Substitutions in a minibinder against a Halochromatium nucleotidyltransferase domain-containing protein

The target was a nucleotidyltransferase domain-containing protein from Halochromatium sp.

Target sequence: MQVQRQPPPNIAGRVQIHGEQINTQAILAEFADGLRARLGDRFAGLWLYGSQARGDAGPESDIDLILSLRGMERPGQEIDRILDLLAELNIKYQVLISVLPLEEGALETSQGAFWHNVRREGRAV

Starting binder sequence: MSRRERRERRKRKRLEELEAELVEIYEDHRDSPFALEDLAAATGSGEEAREIYELGLRVDELTKERARKVVEEAREVGRQ

Predicted starting complex, target first:
């Protein structure tokens, strides 16, 4: 323990969160299953980015996702189709999943530093 | 009904209320960032269009802040 600085966060709280909520792979699999049920063939995939993808997420870090869609309609309509599932899982697992709907292929062609980082650091789920 | 069962019932009811609150937050804000993005595009490519676009990003961040507070409350309920 460093006397000159604040002690590190309580490891017990971190372990409990890791043991139950850090099973992010399982959470994302359940989310993907729910998305497939709602969207059918329009579901093209999920792309994880941000701190979870980089491996530097803390216990309460957001789970940032691109929802890839075939034949995307207006983004608000797409959110409306999944918002109940999103809220259910966020409460059930005590996490904050954030979803950005995007037409299939647009991730590869979008310009700017944000999209460059998303492509470089992210991975398919 | 036992004390444990009564506590678990209250806990589940509270989590259901928090879930409904998240749905309302998402419904309130699901269109606003995209409507502002559309307005920015219709305005063109100048400074005013950029400012409108950035307002949309700030509304999205506000939505995340509201949602995060609800999730933080759910975490507190889960610890009880």
């Amino acid at each position: 323990m460093q006397v000159q600085r604040q002690p590190p966060p309580n490891i017990a709280g971190r372990v409990q969160i890791h043991g139950e909520q850090i099973n992010t792979q399982a959470i994302l699999a359940e989310f993907a299953d729910g998305l497939r049920a709602r969207l059918g063939d329009r579901f093209a995939g999920l792309w994880l980015y941000g701190s979870q993808a980089r491996g530097d997420a803390g216990p309460e870090s957001d789970i940032d996702l691109i929802l890839s869609l075939r034949g995307m309609e207006r983004p608000g309509q797409e959110i409306d189709r999944i918002l109940d599932l999103l809220a259910e899982l966020n409460i059930k697992y005590q996490v904050l999943i954030s979803v950005l709907p995007l037409e299939e292929g647009a991730l590869e062609t979008s310009q700017g530093a944000f999209w460059h980082n998303v492509r470089r650091e992210g991975r398919a789920v | 009904m036992s004390r444990r069962e009564r506590r678990e019932r209250r806990k589940r009811k509270r989590l259901e209320e928090l879930e409904a609150e998240l749905v309302e937050i998402y419904e309130d804000h699901r269109d606003s960032p995209f409507a502002l993005e559309d307005l920015a595009a219709a305005t063109g490519s100048g400074e005013e269009a950029r400012e409108i676009y950035e307002l949309g990003l700030r509304v999205d961040e506000l939505t995340k802040e509201r949602a995060r507070k609800v999730v933080e409350e759910a975490r507190e309920v889960g610890r009880q």

All structures and effects described here were computed by a structure prediction model, not measured, and real binding may differ.

Trial 1 introduced R12E/D60H into the starting binder, in helix 1 and helix 2 respectively. Neither original residue had a steady target contact. Predicted affinity increased, and the pair became the baseline. H60 packed against target L100 and binder L57 reached target F114, while E12 stayed out of contact. A ring plausibly suits the nonpolar L100 better than a carboxylate does, although neither substitution was tested alone.

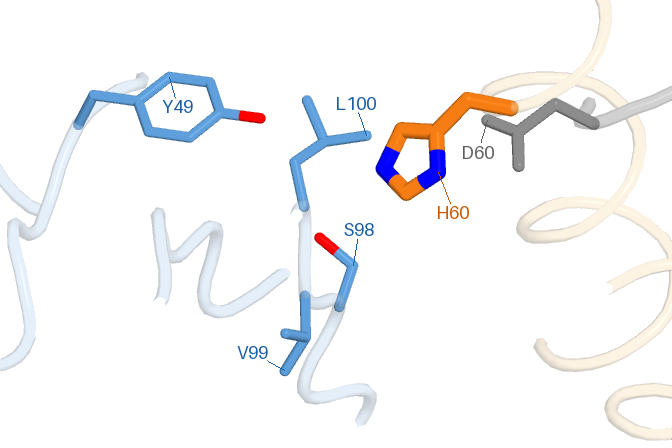
D60H, with the old side chain in gray, the new one in orange, and target Y49, S98, V99 and L100 in blue. Only one of the repeated predictions is pictured each time, with dashes for its possible hydrogen bonds; the text follows the consensus of the predictions, so the two can differ.

Trial 2 made A74P in helix 2, where the alanine backbone hydrogen-bonded to target Q94. The calculation strongly disfavored it. The binder could no longer be placed with confidence. Proline lacks an amide hydrogen and restricts the backbone, so it may have distorted this part of the helix.

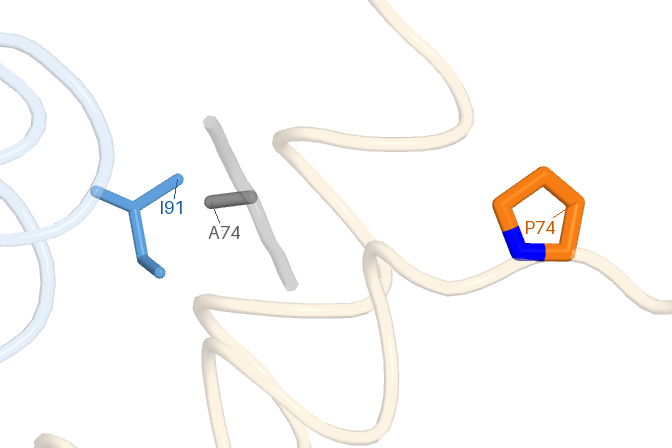
A74P laid onto the earlier design's pose, beside target I91.

Trial 3 tested E37H at a helix 1 position with no lasting target contact. The substitution was predicted to boost binding and was carried forward. H37 rested on target P75, and binder L22, F34 and D38 gained contacts with target N90, I79 and R74, respectively. Packing a ring against proline apparently helped offset the loss of binder Y26's contacts with target L86, A87 and N90.

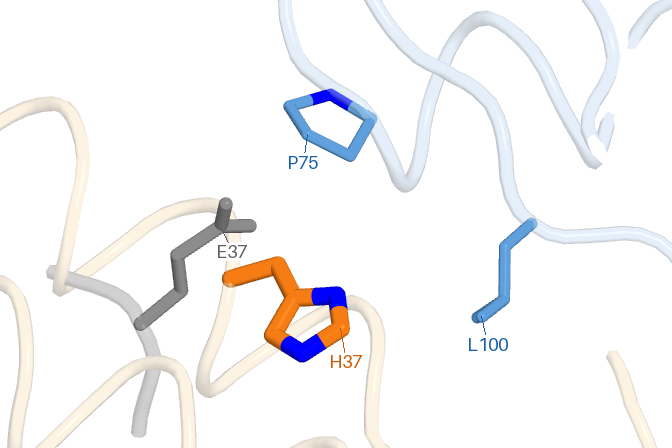
E37H with target P75 and L100.

Trial 4, H60M, replaced the helix 2 histidine lying against target L100. Predicted affinity decreased sharply. Methionine still touched L100, but binder D38 lost a hydrogen bond to the target G76 backbone and binder K64 left target L96, while binder Y26 regained some contacts. Histidine's shape or polarity may matter beyond simple nonpolar contact, though the size of the drop was not clearly explained.

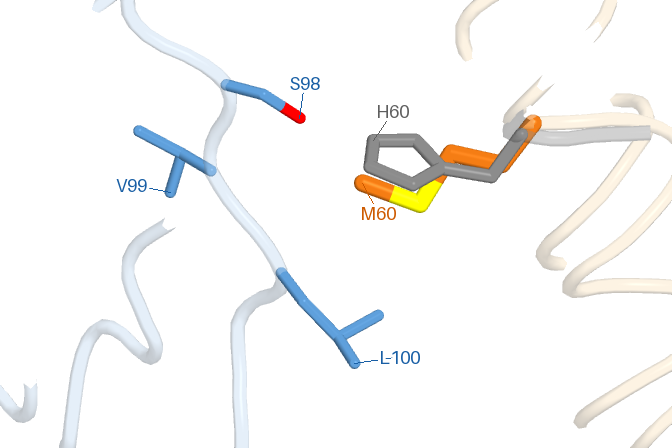
H60M with target S98, V99 and L100.

Trial 5 placed E54V in helix 2, where the glutamate only grazed target Q111 and G112. It was disfavored by the calculation. Valine made no steady contact, and the salt bridge from binder R79 to target E60 disappeared, as did binder K64's packing with target L96. Valine's weaker preference for helices may have shifted these distant contacts.

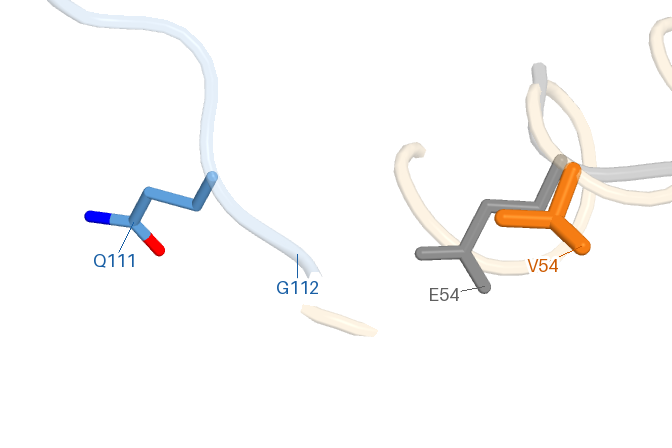
E54V near target Q111 and G112.

Trial 6 made V71I, enlarging a helix 2 side chain that sat against target Q94, V95 and L96. Predicted affinity was about the same, so valine stayed. Isoleucine kept those neighbors and added target N90, while binder R79 lost its salt bridge to target E60. The site seemed to have room for an extra methyl group without rewarding it.

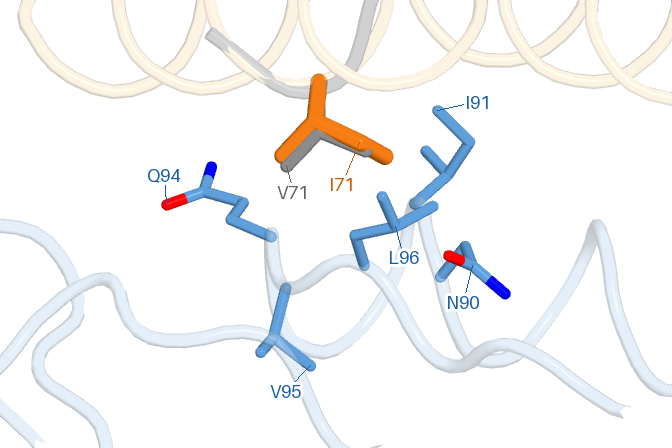
V71I among target N90, I91, Q94, V95 and L96.

Trial 7 combined Y53K/V70A in helix 2. Y53 had packed against target W115, and V70 had just brushed target I91. The pair was predicted to diminish binding greatly. K53 made no steady contact, A70 remained marginal, and helix 1 contacts rearranged, with binder H37 leaving target P75. Lost aromatic packing against tryptophan was a likely cause, but a contribution from V70A could not be excluded.

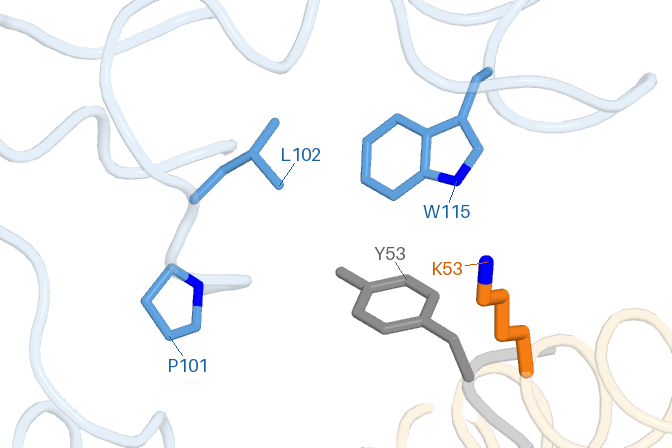
Y53K with target P101, L102 and W115.

Trial 8 tried L18W in helix 1, where leucine made only glancing contact with target I91. The calculation weighed heavily against it. No reliable binding arrangement emerged. Since the leucine hardly engaged the target, the bulky indole may have crowded the interface edge or disturbed the binder's own packing.

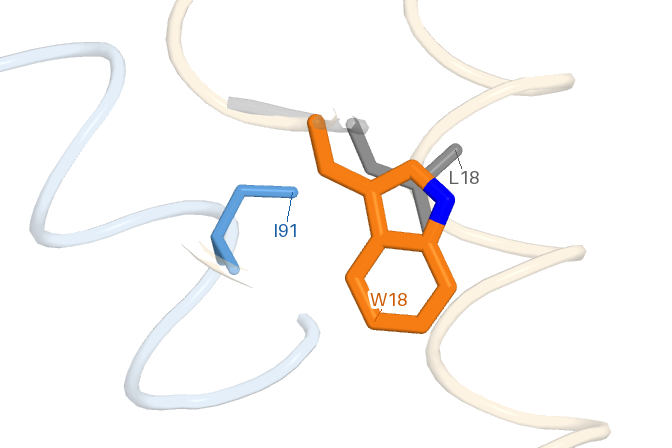
L18W beside target I91.

Trial 9, Y26I/Y53I, replaced the helix 1 tyrosine on target L83 and the helix 2 tyrosine on target W115. A large decrease in predicted affinity followed. I26 still met L83, but I53 scarcely reached W115. Binder F34, H37 and D38 lost packing contacts, although binder R30 gained a salt bridge to target D80. Isoleucine may lack the reach of a ring at either site, and the two effects were not separated.

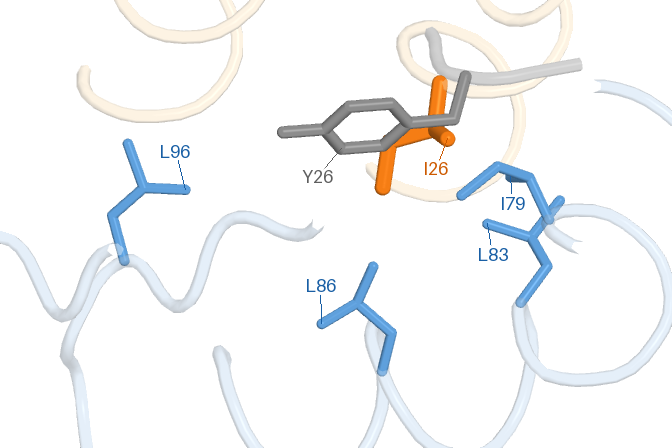
Y26I with target I79, L83, L86 and L96.

Trial 10 paired L18F/Y26T in helix 1, where L18 skimmed target I91 and Y26 leaned on target L83. This was strongly disfavored by the calculation. The complex was too uncertain for contacts to be assigned. An aromatic residue at position 18 may have caused crowding, as suspected for tryptophan, or the small polar threonine may have removed needed packing.

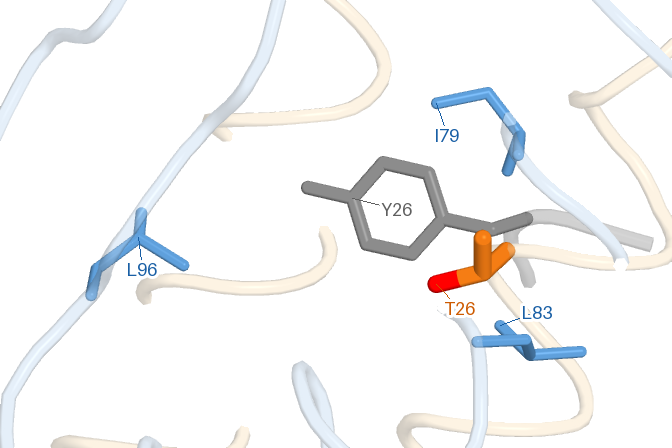
Y26T with target I79, L83 and L96.

Trial 11 introduced R68Y/A74L in helix 2. R68 had formed a salt bridge with target D62 and packed against target L96, while A74 lightly touched target I91 and Q94. Predicted affinity decreased steeply. The model found no dependable placement for the binder. Tyrosine cannot replace arginine's charge and leucine needs more room than alanine, so either change could have been responsible.

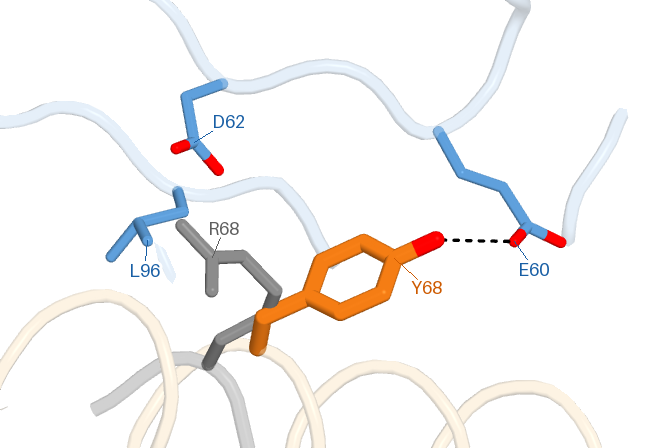
R68Y with target E60, D62 and L96.

Trial 12 made K64L in helix 2. The lysine had salt-bridged to target D62 and D64 and lain against target L96 and S98. The substitution was predicted to diminish binding. Leucine preserved the local packing but lost the salt bridges, and helix 1 contacts shifted. This acidic patch of the target probably needs a positive charge as well as a side chain that fits.

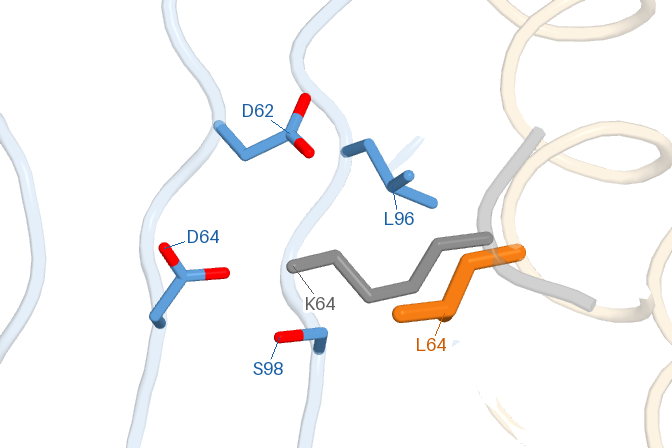
K64L with target D62, D64, L96 and S98.

Trial 13 tested D38T in helix 1, where aspartate touched target R74 and hydrogen-bonded to the target G76 backbone. The calculation disfavored the change. Threonine held no steady contact, and the neighboring binder H37 came away from target P75. A carboxylate likely suits this spot because it can accept a backbone hydrogen bond and complement the nearby arginine.

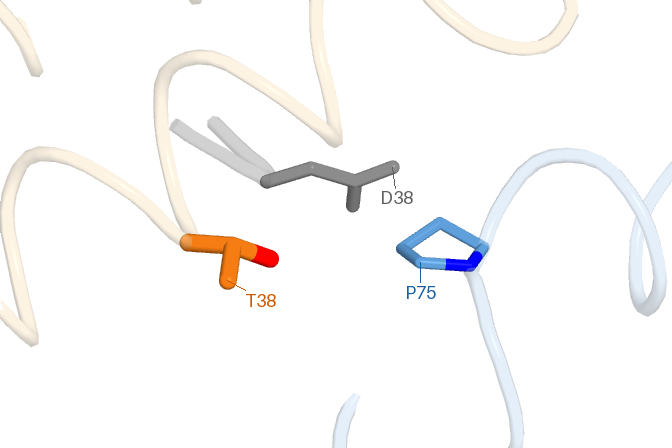
D38T near target P75, with the old binder laid onto the new pose.

Trial 14 made P33L, replacing a helix 1 proline that had no consistent target contact. Predicted affinity increased, and L33 joined the baseline. Leucine packed against target P75 and G76. Binder Y26 recovered target L86, A87 and its hydrogen bond to N90, while binder L22, V23 and F34 gave up some packing. Added nonpolar contact and a more regular helix could both have contributed.

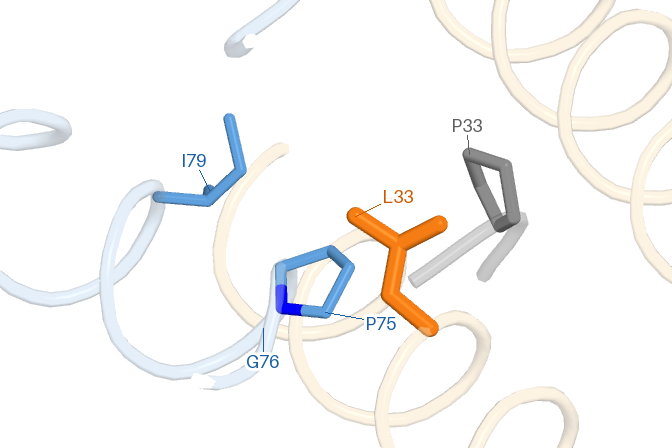
P33L with target P75, G76 and I79, the old binder laid onto the new pose.

Trial 15, Y26F, removed the hydroxyl from the helix 1 tyrosine that covered target L83, L86 and A87 and hydrogen-bonded to target N90. The calculation showed no clear preference, and tyrosine was retained. Phenylalanine kept the packing without the hydrogen bond, and binder L22 picked up a contact with N90. The hydroxyl therefore appeared dispensable.

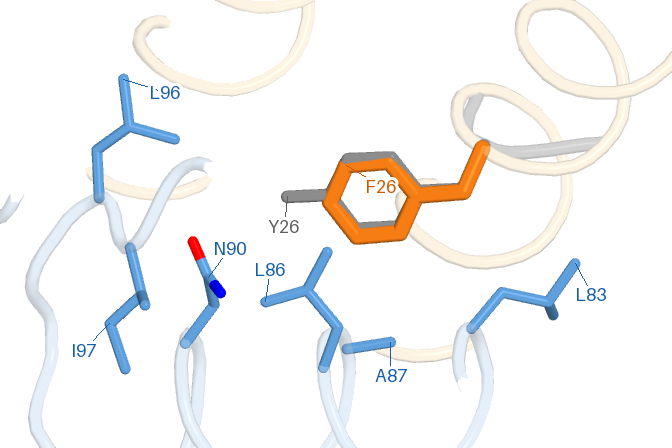
Y26F with target L83, L86, A87 and N90.

Trial 16 combined E27Q/L57I. E27 in helix 1 had touched target L83, and L57 in helix 2 had contacted target L100, F114 and W115. Predicted binding was essentially unchanged, and neither substitution was kept. Q27 still met L83, while I57 held the aromatic residues but lost L100. Both replacements probably preserved enough of the original packing.

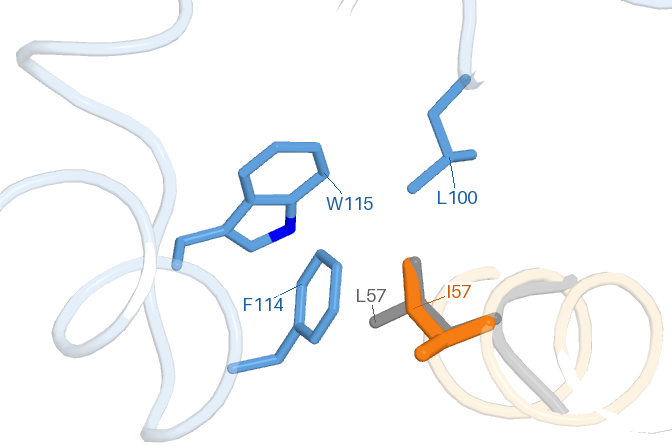
L57I with target L100, F114 and W115.

Trial 17 tried E19Q in helix 1, where glutamate lay along target A87, E88 and I91. Predicted affinity hardly moved, leaving the baseline in place. Glutamine had the same neighbors. Because removing a negative charge beside E88 brought no evident gain, this contact seemed to depend more on shape than on charge.

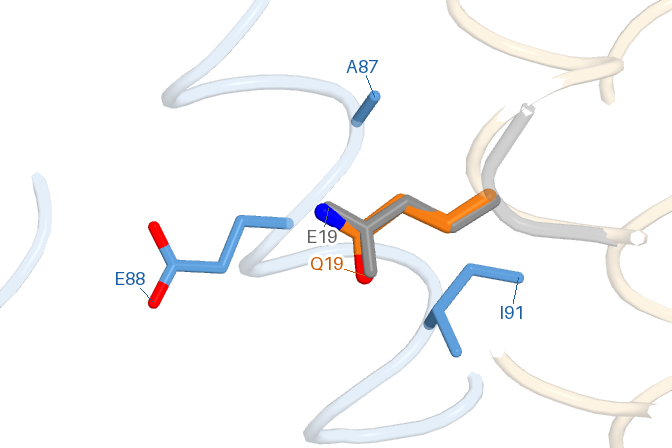
E19Q with target A87, E88 and I91.

Trial 18 placed V23E in helix 1, at the fringe of target L83 and A87. The calculation rated it about level with the baseline, and it was not adopted. Glutamate packed against L83, while binder L57 lost target L100. The position may be exposed enough for the side chain's carbons to touch leucine while its charge stays in water.

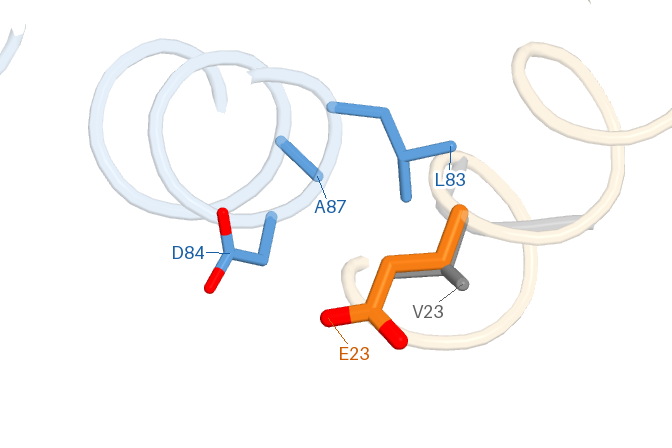
V23E with target L83, D84 and A87.

Trial 19 made L22Y in helix 1, where leucine contacted target A87 and I91. It was predicted to diminish binding. Tyrosine touched target L86, A87 and N90 and hydrogen-bonded to N90, but left I91. Binder Y26 lost A87 and its own bond to N90, and binder E27 lost target L83. The larger ring apparently made its contacts at its neighbors' expense.

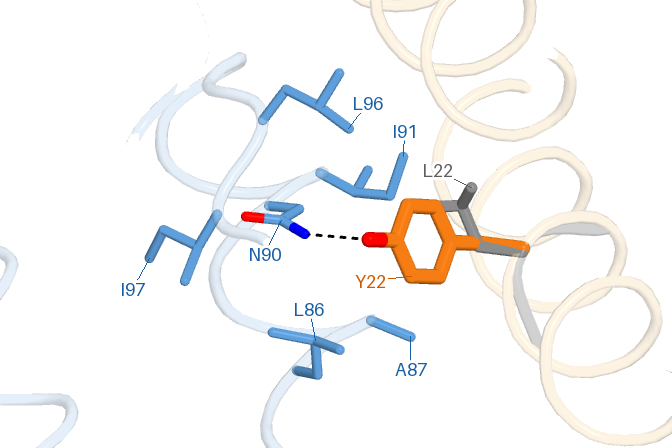
L22Y with target L86, A87, N90 and I91.

The best design overall came from trial 14 and carried R12E/P33L/E37H/D60H. The calculation strongly favored it over the start, and its interface was predicted with confidence.

Final binder sequence: MSRRERRERRKEKRLEELEAELVEIYEDHRDSLFALHDLAAATGSGEEAREIYELGLRVHELTKERARKVVEEAREVGRQ

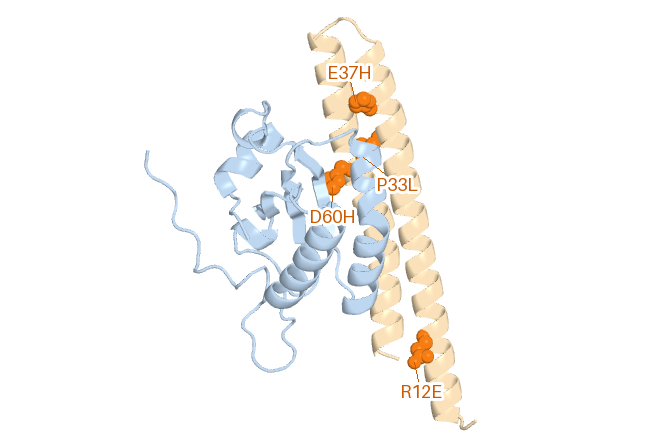
The final complex, with the target in pale blue, the binder in pale orange, and side chains that differ from the start as orange spheres.

Taken together, the predictions favored a binder whose first helix covered the target's helical surface from P75 to I91. That meant leucine at binder position 22, an aromatic ring at 26 with or without a hydroxyl, leucine at 33 and histidine at 37 against target P75, and aspartate at 38 beside target R74. Binder positions 19, 23 and 27 tolerated the charge changes tried.

On helix 2, the predictions favored histidine at 60 against target L100, a positive side chain at 64 facing target D62 and D64, and branched nonpolar residues at 57 and 71. An aromatic residue at 53 against target W115 and arginine at 68 near target D62 also appeared worth keeping, though that evidence came from paired substitutions. Binder R30 and R75 formed modelled salt bridges with target D80 and E60 but were never varied. The calculation argued against bulky rings at binder positions 18 and 22, valine at 54, methionine at 60, proline at 74, and removing the charges at 38 and 64.